Side-chain swaps in a nanobody designed against a DUF3240 family protein

The target was a DUF3240 family protein, possibly a single domain of it, with the sequence: MEYLLRLNIPPNLEEDVVDFLLGSDGIKGFQSLPVRGHGLAGAMSIAEQVAGRRQRIQFEIMLDADRLDALLQRLEEAFPVRDAIYWVTPIVRSGRLLATADS

The starting nanobody, numbered sequentially rather than by an antibody scheme, was: QVQLQESGGGLVQAGGSLRLSCAASGSISSINNMGWYRQAPGKQRELLASITKRGYPYYADSVKDRFTISRDNAKNTVYLQINSLKPEDTAVYYCNSKLFLRGDGLDEYWGQGTQVTVSS

Modelled complex:
Amino acid sequence: MEYLLRLNIPPNLEEDVVDFLLGSDGIKGFQSLPVRGHGLAGAMSIAEQVAGRRQRIQFEIMLDADRLDALLQRLEEAFPVRDAIYWVTPIVRSGRLLATADS
Amino acid sequence: QVQLQESGGGLVQAGGSLRLSCAASGSISSINNMGWYRQAPGKQRELLASITKRGYPYYADSVKDRFTISRDNAKNTVYLQINSLKPEDTAVYYCNSKLFLRGDGLDEYWGQGTQVTVSS
Repeated sequence: MEYLLRLNIPPNLEEDVVDFLLGSDGIKGFQSLPVRGHGLAGAMSIAEQVAGRRQRIQFEIMLDADRLDALLQRLEEAFPVRDAIYWVTPIVRSGRLLATADS
Repeated sequence: QVQLQESGGGLVQAGGSLRLSCAASGSISSINNMGWYRQAPGKQRELLASITKRGYPYYADSVKDRFTISRDNAKNTVYLQINSLKPEDTAVYYCNSKLFLRGDGLDEYWGQGTQVTVSS
């Protein structure tokens, strides 16, 4: 079973997290997206919620389900960042489109 | 292998400042995070500040308004500016480095520590 881990971080941390993930085992792939954060009440500062200008980077990380806890622990050890948040969704199905060429 | 050498500790009056330095040597191209901890007698070692390879800092709440971490990658040195010192800041201050290794490795290296003593 595969999970999609979404990790949302301050933008100036992006390249450090890229370096970390490139060295990590068990990651099937990842990408990062610039996103505009519209925060959760109580999880973000009032100024961030009001301004609507919270620039964030969201990593999307594919991994096997049994690797998730270890990765989260290592991320916490490497990046003790207060305003980093994550959530996880199961991947129902994944594949490569080009596998259907002439066969 | 990474070696860390702290310097800049000493005796200072309350309200004073010190700048701690930690020079890294050895296999330093692999160093990602560097940071500062302290340990007072009879207490657990506590994280004060850390800084990523690209300069993203973290501060513990107890020190965030008085301490500043910075990093000079050309000299492989991390600094901790410690201002408005109080007697409760008296401790041994330790430099730490973290290496992001293949195979989910996260190795740590520690300096020998430098004493900071704050007199009232």

All structures and changes in binding described here were computed from predicted interfaces, and none was measured.

The first variant, R102H+D104T, altered the binder's CDR3. R102 had only grazed target G23, whereas D104 had hydrogen-bonded to the backbone of target D25, formed a salt bridge with R67 and rested against R74. For this variant, binding was expected to be far weaker than that of the starting design, which remained the current lead. No reliable placement on the target emerged. Removing an acid from beside two arginines was a plausible cause, but the swaps were not separated.

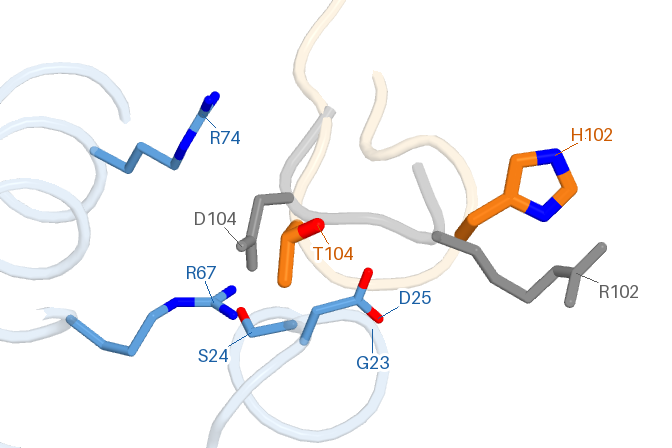
R102H+D104T laid onto the starting pose near target G23, D25, R67 and R74, with old side chains gray, new ones orange and target residues blue. The close-ups each come from a single predicted structure, whose polar contacts are dashed; a bond that most other predictions lack is treated as absent in the text.

In R54T+G103A, the CDR2 residue R54 had lain against target E15 and D16, hydrogen-bonded to both and formed salt bridges with D16 and D19. G103, in CDR3, had shared a backbone hydrogen bond with target G23. Carrying both swaps, the modelled complex appeared far less stable than the current lead's, and its geometry was uncertain. Threonine has neither the reach nor the charge of arginine, which could have mattered on this acidic helix, although the alanine may have contributed too.

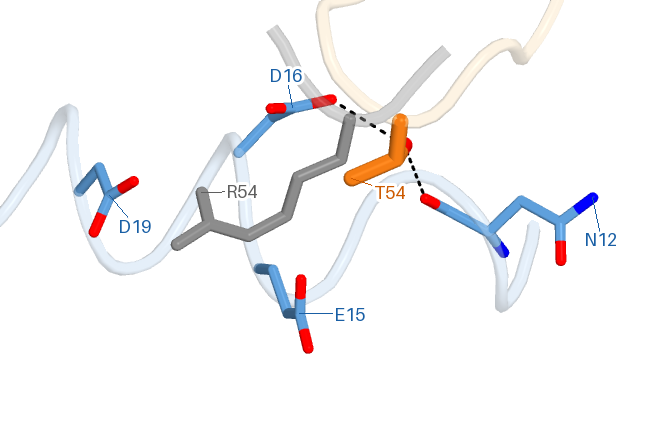
R54T beside target N12, E15, D16 and D19.

L101S replaced a CDR3 leucine that had only brushed target G23. The swap had essentially no effect on predicted binding and was not kept. Serine made glancing contact with target G23 and R74, while the binder's neighboring F100 stopped touching target F79. The leucine side chain had apparently contributed little.

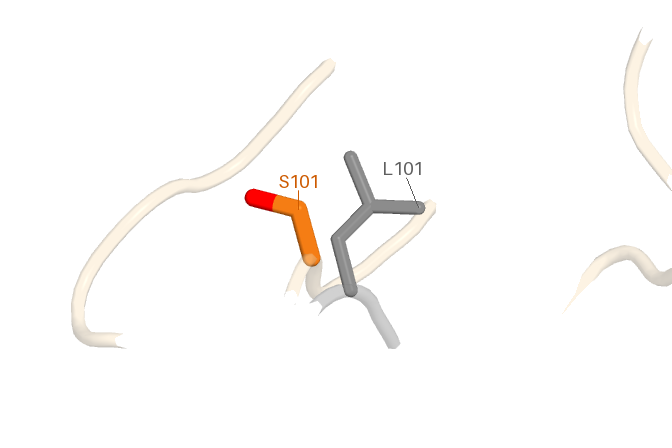
L101S, with no target residue close enough to be drawn.

Y56R+G105N changed a CDR2 tyrosine that had nestled against target P10, N12, L13 and V81, along with a CDR3 glycine at the fringe of target R74. With these swaps, the binder was predicted to grip the target far worse than the current lead did. The model could not settle on a bound arrangement. A charged, flexible arginine seemed a poor substitute for a ring on a largely nonpolar patch, but the loss of the glycine could not be ruled out as a cause.

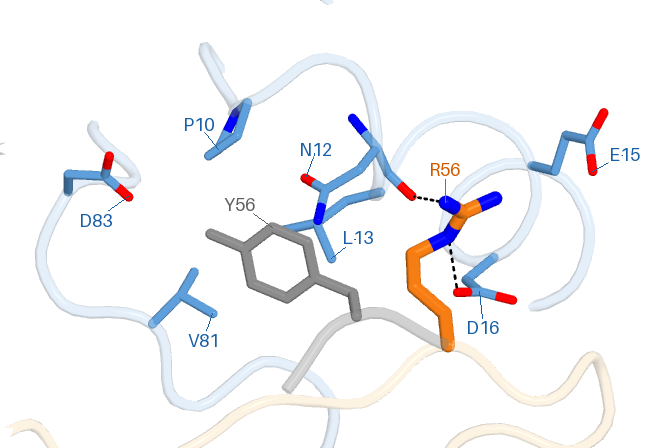
Y56R near target P10, N12, L13, D16 and V81.

F100R exchanged the CDR3 phenylalanine that had sat against target F20, A78 and F79. Predicted affinity fell relative to the current lead, and no dependable pose was found. As the only swap, it suggested that this hydrophobic surface favored a nonpolar partner and offered little to offset burying a charge.

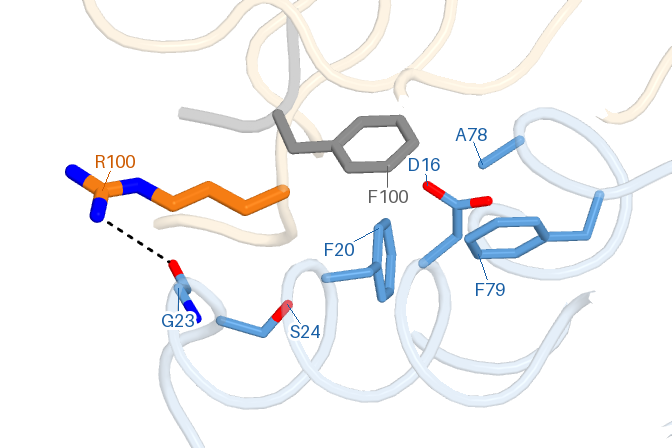
F100R among target F20, A78 and F79.

S29I altered a CDR1 serine that had made no lasting contact with the target. Introducing it raised predicted binding, and the variant became the current lead. The isoleucine did not engage the target either, but contacts shifted elsewhere. Binder R54 gained a salt bridge with target E15, and F100 moved off target F79 to meet R74 and E77. Binder Y58 lost its hydrogen bond to target R82, and L106 left target E77. An indirect effect on loop positioning was possible, though these contacts gave no clear explanation.

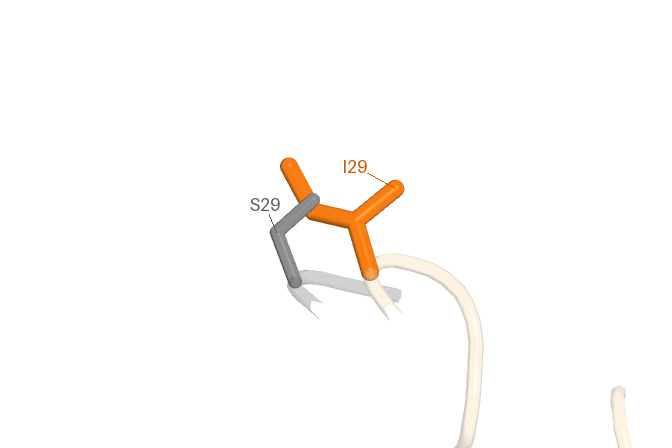
S29I, with no target residue near enough to be shown.

G55D+Y58R changed CDR2, where G55 had skimmed target D16 and Y58 had rested on target P80. Binding was expected to be much weaker than the current lead's, and the variant had no trustworthy pose. The aspartate may have been repelled by target D16, and the arginine may have suited neither the proline nor nearby target R82. Either could have accounted for the result.

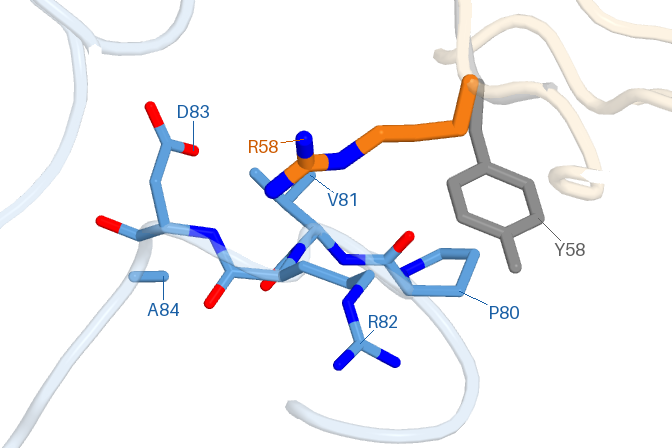
Y58R laid onto the earlier design's pose, near target P80, V81 and R82.

D104G removed a CDR3 side chain that, in the current lead, had formed salt bridges with target R67 and R74. The residue had also leaned on R74 and hydrogen-bonded to it through its backbone. Carrying D104G, the modelled complex appeared far less stable, with no well-defined placement. Glycine gave up both ion pairs and probably loosened the loop as well, so charge was not necessarily the whole explanation.

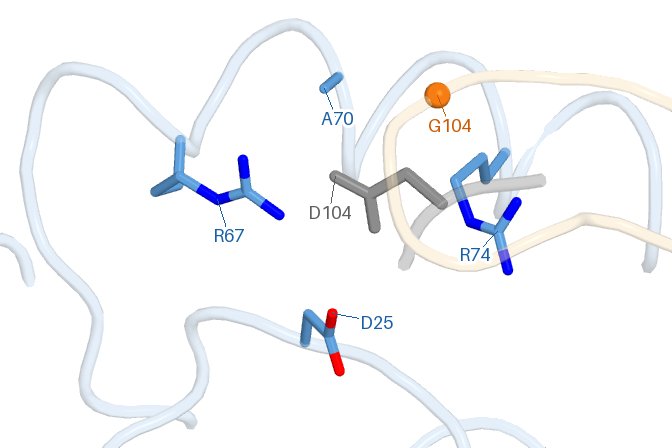
D104G laid onto the earlier design's pose, near target D25, R67 and R74.

Y56K+D104Y replaced both the tyrosine lying on target P10, N12, L13 and V81 and the aspartate paired with target R67 and R74. The combination was strongly unfavorable for predicted binding and yielded no credible pose. Lysine put a charge on a mostly nonpolar patch, while tyrosine put a bulky neutral ring beside the arginines, and either might have disrupted the fit.

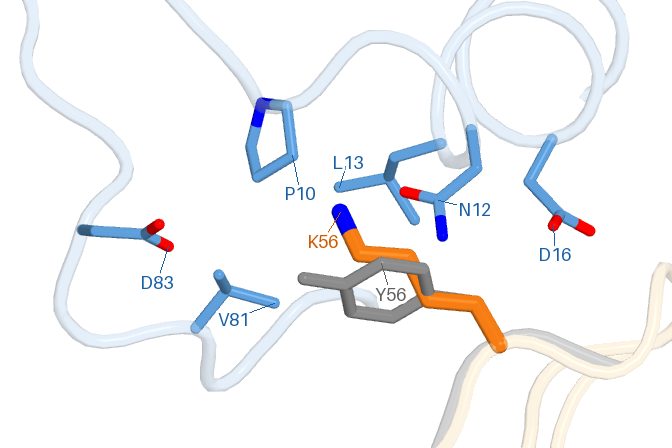
Y56K laid onto the earlier design's pose, near target P10, N12, L13 and V81.

D104Y was then tested alone, again replacing the partner of target R67 and R74. With this swap, the binder was predicted to hold the target far less well than the current lead did, and its position was unresolved. D104Y was thus sufficient for a large loss, leaving the effect of Y56K unknown. The ring may have been too large for the site, besides lacking the charge.

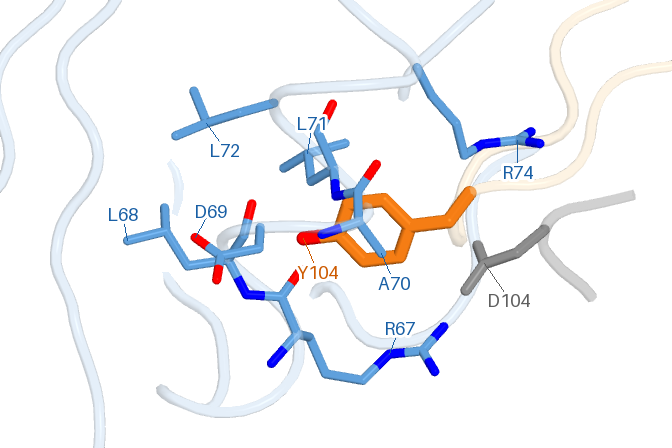
D104Y laid onto the earlier design's pose, near target R67, A70 and R74.

I31S changed a CDR1 isoleucine with no persistent target contact. Predicted affinity rose, and this variant, which also carried S29I, became the current lead. The serine likewise stayed clear of the target, but binder K53 now lay against target D19 and formed a salt bridge with it. Meanwhile, binder R54 lost its salt bridge with target E15, F100 left target R74, and G103 lost a backbone hydrogen bond to target D25. The benefit was presumably indirect, perhaps through a better placement of CDR2 along the acidic helix.

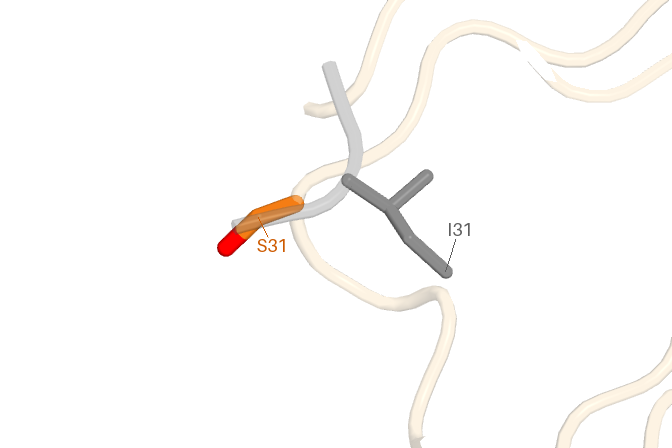
I31S, with no target residue within drawing distance.

R54D reversed the charge of the CDR2 residue that had lain on target E15 and D16, with a backbone hydrogen bond to D16 and a salt bridge to D19. Introducing it sharply lowered predicted binding, and no convincing complex was obtained. An aspartate facing three acids would probably be repelled. Together with the earlier variant containing R54T, this pointed to a preference for a long, basic side chain.

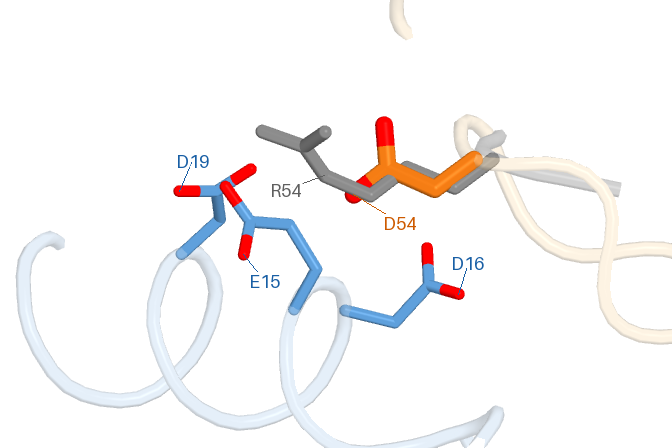
R54D facing target E15, D16 and D19.

Y56D replaced the CDR2 ring that had covered target P10, N12 and L13 in the current lead. Binding was expected to be far weaker with this swap. The aspartate sat close to the like charge of target D16, and the binder shifted. Binder K53 lost its salt bridge with target D19, R54 lost its backbone hydrogen bond to target D16, and D104 no longer leaned on target R74. Repulsion may have added to the loss of the ring, a loss shared by all three charged replacements at this position.

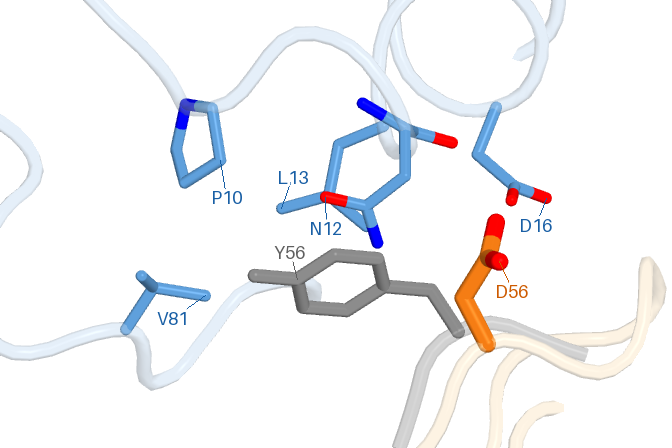
Y56D near target P10, N12, L13 and D16.

In Y58F+G103A, binder Y58 had rested on target P80 and hydrogen-bonded to R82, while G103 had lightly touched target G23 and D25. Carrying the pair, the modelled complex appeared about as stable as the current lead's, which was retained. Phenylalanine gave up the hydrogen bond but spread across target L13, F79, P80 and V81, and alanine only grazed D25. Wider nonpolar contact may have compensated for the missing hydroxyl. The tolerance of G103A here also hinted that R54T had caused the earlier loss, albeit in a different background.

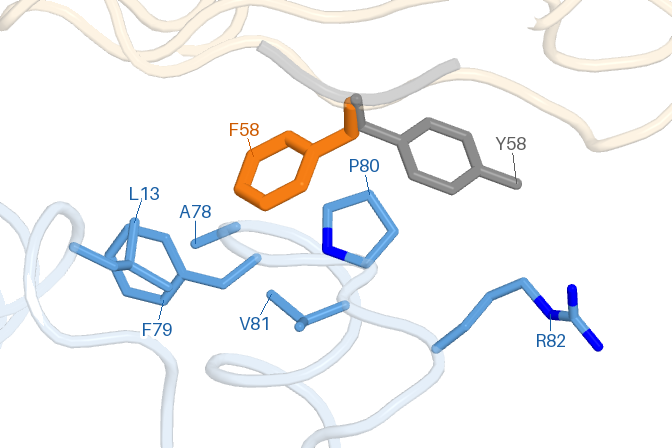
Y58F among target L13, F79, P80, V81 and R82.

R102K+E108W changed two CDR3 residues: R102 had brushed target G23, and E108 had sat near the like charge of target E77. The pair was strongly unfavorable for predicted binding and was dropped. Lysine skimmed target G23 and D25, and tryptophan lay against E77. Binder K98 traded its packing against E77 for a hydrogen bond to that residue's backbone, and G103 gained backbone hydrogen bonds to target D25 and R74. Binder D104, however, lost both its packing and its salt bridge with R74. Rearrangement of the loop may have outweighed the relief of repulsion, but neither swap could be singled out.

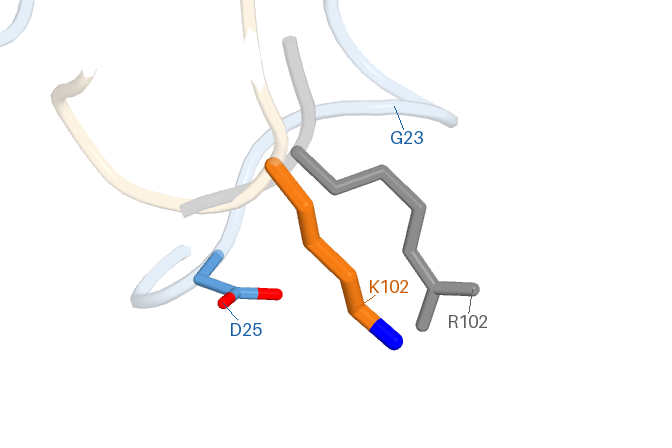
R102K near target G23 and D25.

Y58I+D104S replaced the tyrosine that had contacted target P80 and R82 and the aspartate that had bridged target R67 and R74. With these swaps, the binder was predicted to grip the target better, and it became the current lead. Isoleucine fitted against target F79, P80 and V81, while serine kept a backbone hydrogen bond to R74 without either salt bridge. The branched side chain plausibly suited the nonpolar loop, though neither swap was tested alone. An acid at binder position 104 was evidently dispensable in this setting. Serine may have preserved the loop's shape where glycine, tyrosine and possibly threonine had not.

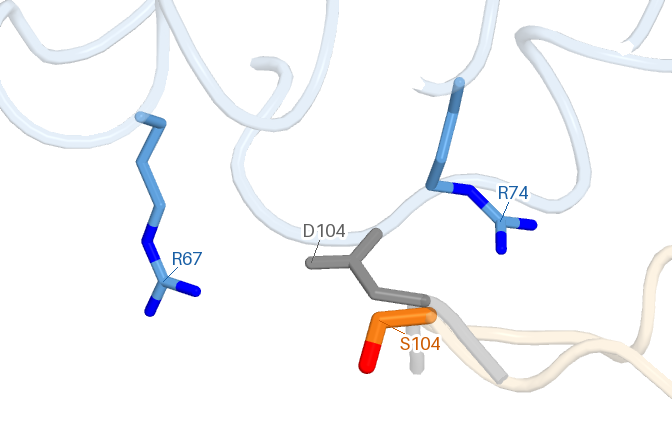
D104S beside target R67 and R74.

The best design overall carried S29I+I31S+Y58I+D104S. Its predicted binding was far better than that of the starting design, with moderate confidence in the modelled interface. Its sequence was: QVQLQESGGGLVQAGGSLRLSCAASGSIISSNNMGWYRQAPGKQRELLASITKRGYPIYADSVKDRFTISRDNAKNTVYLQINSLKPEDTAVYYCNSKLFLRGSGLDEYWGQGTQVTVSS

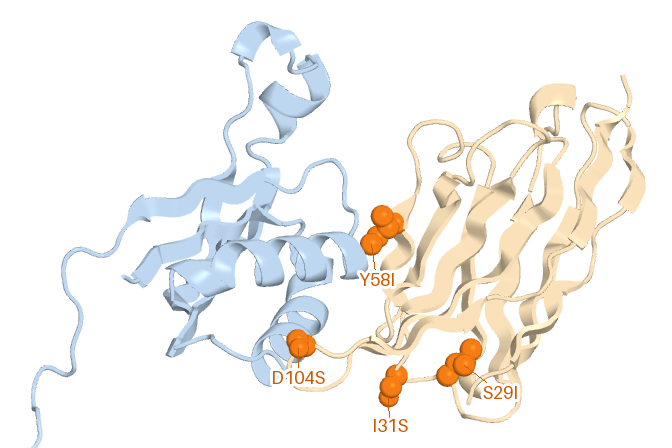
The final complex, with the target pale blue, the binder pale orange and the side chains that differ from the start shown as orange spheres.

Overall, the predictions favored basic side chains at binder positions 53 and 54 facing the acidic helix at target E15, D16 and D19. They favored aromatic rings at binder 56, against target N12 and L13, and at binder 100, against target F20 and A78. Target F79, P80 and V81 accommodated a nonpolar residue at binder 58, with isoleucine in the best design. Near target R74, where CDR3 made several backbone hydrogen bonds, binder 104 took aspartate or, alongside I58, serine. Salt bridges from binder D61 to target R82 and from K98 to E77 supported the final interface, and I29 and S31 helped without steady contact. The predictions argued against an acid at binder 54, a charged residue at 56, arginine at 100, and glycine or tyrosine at 104.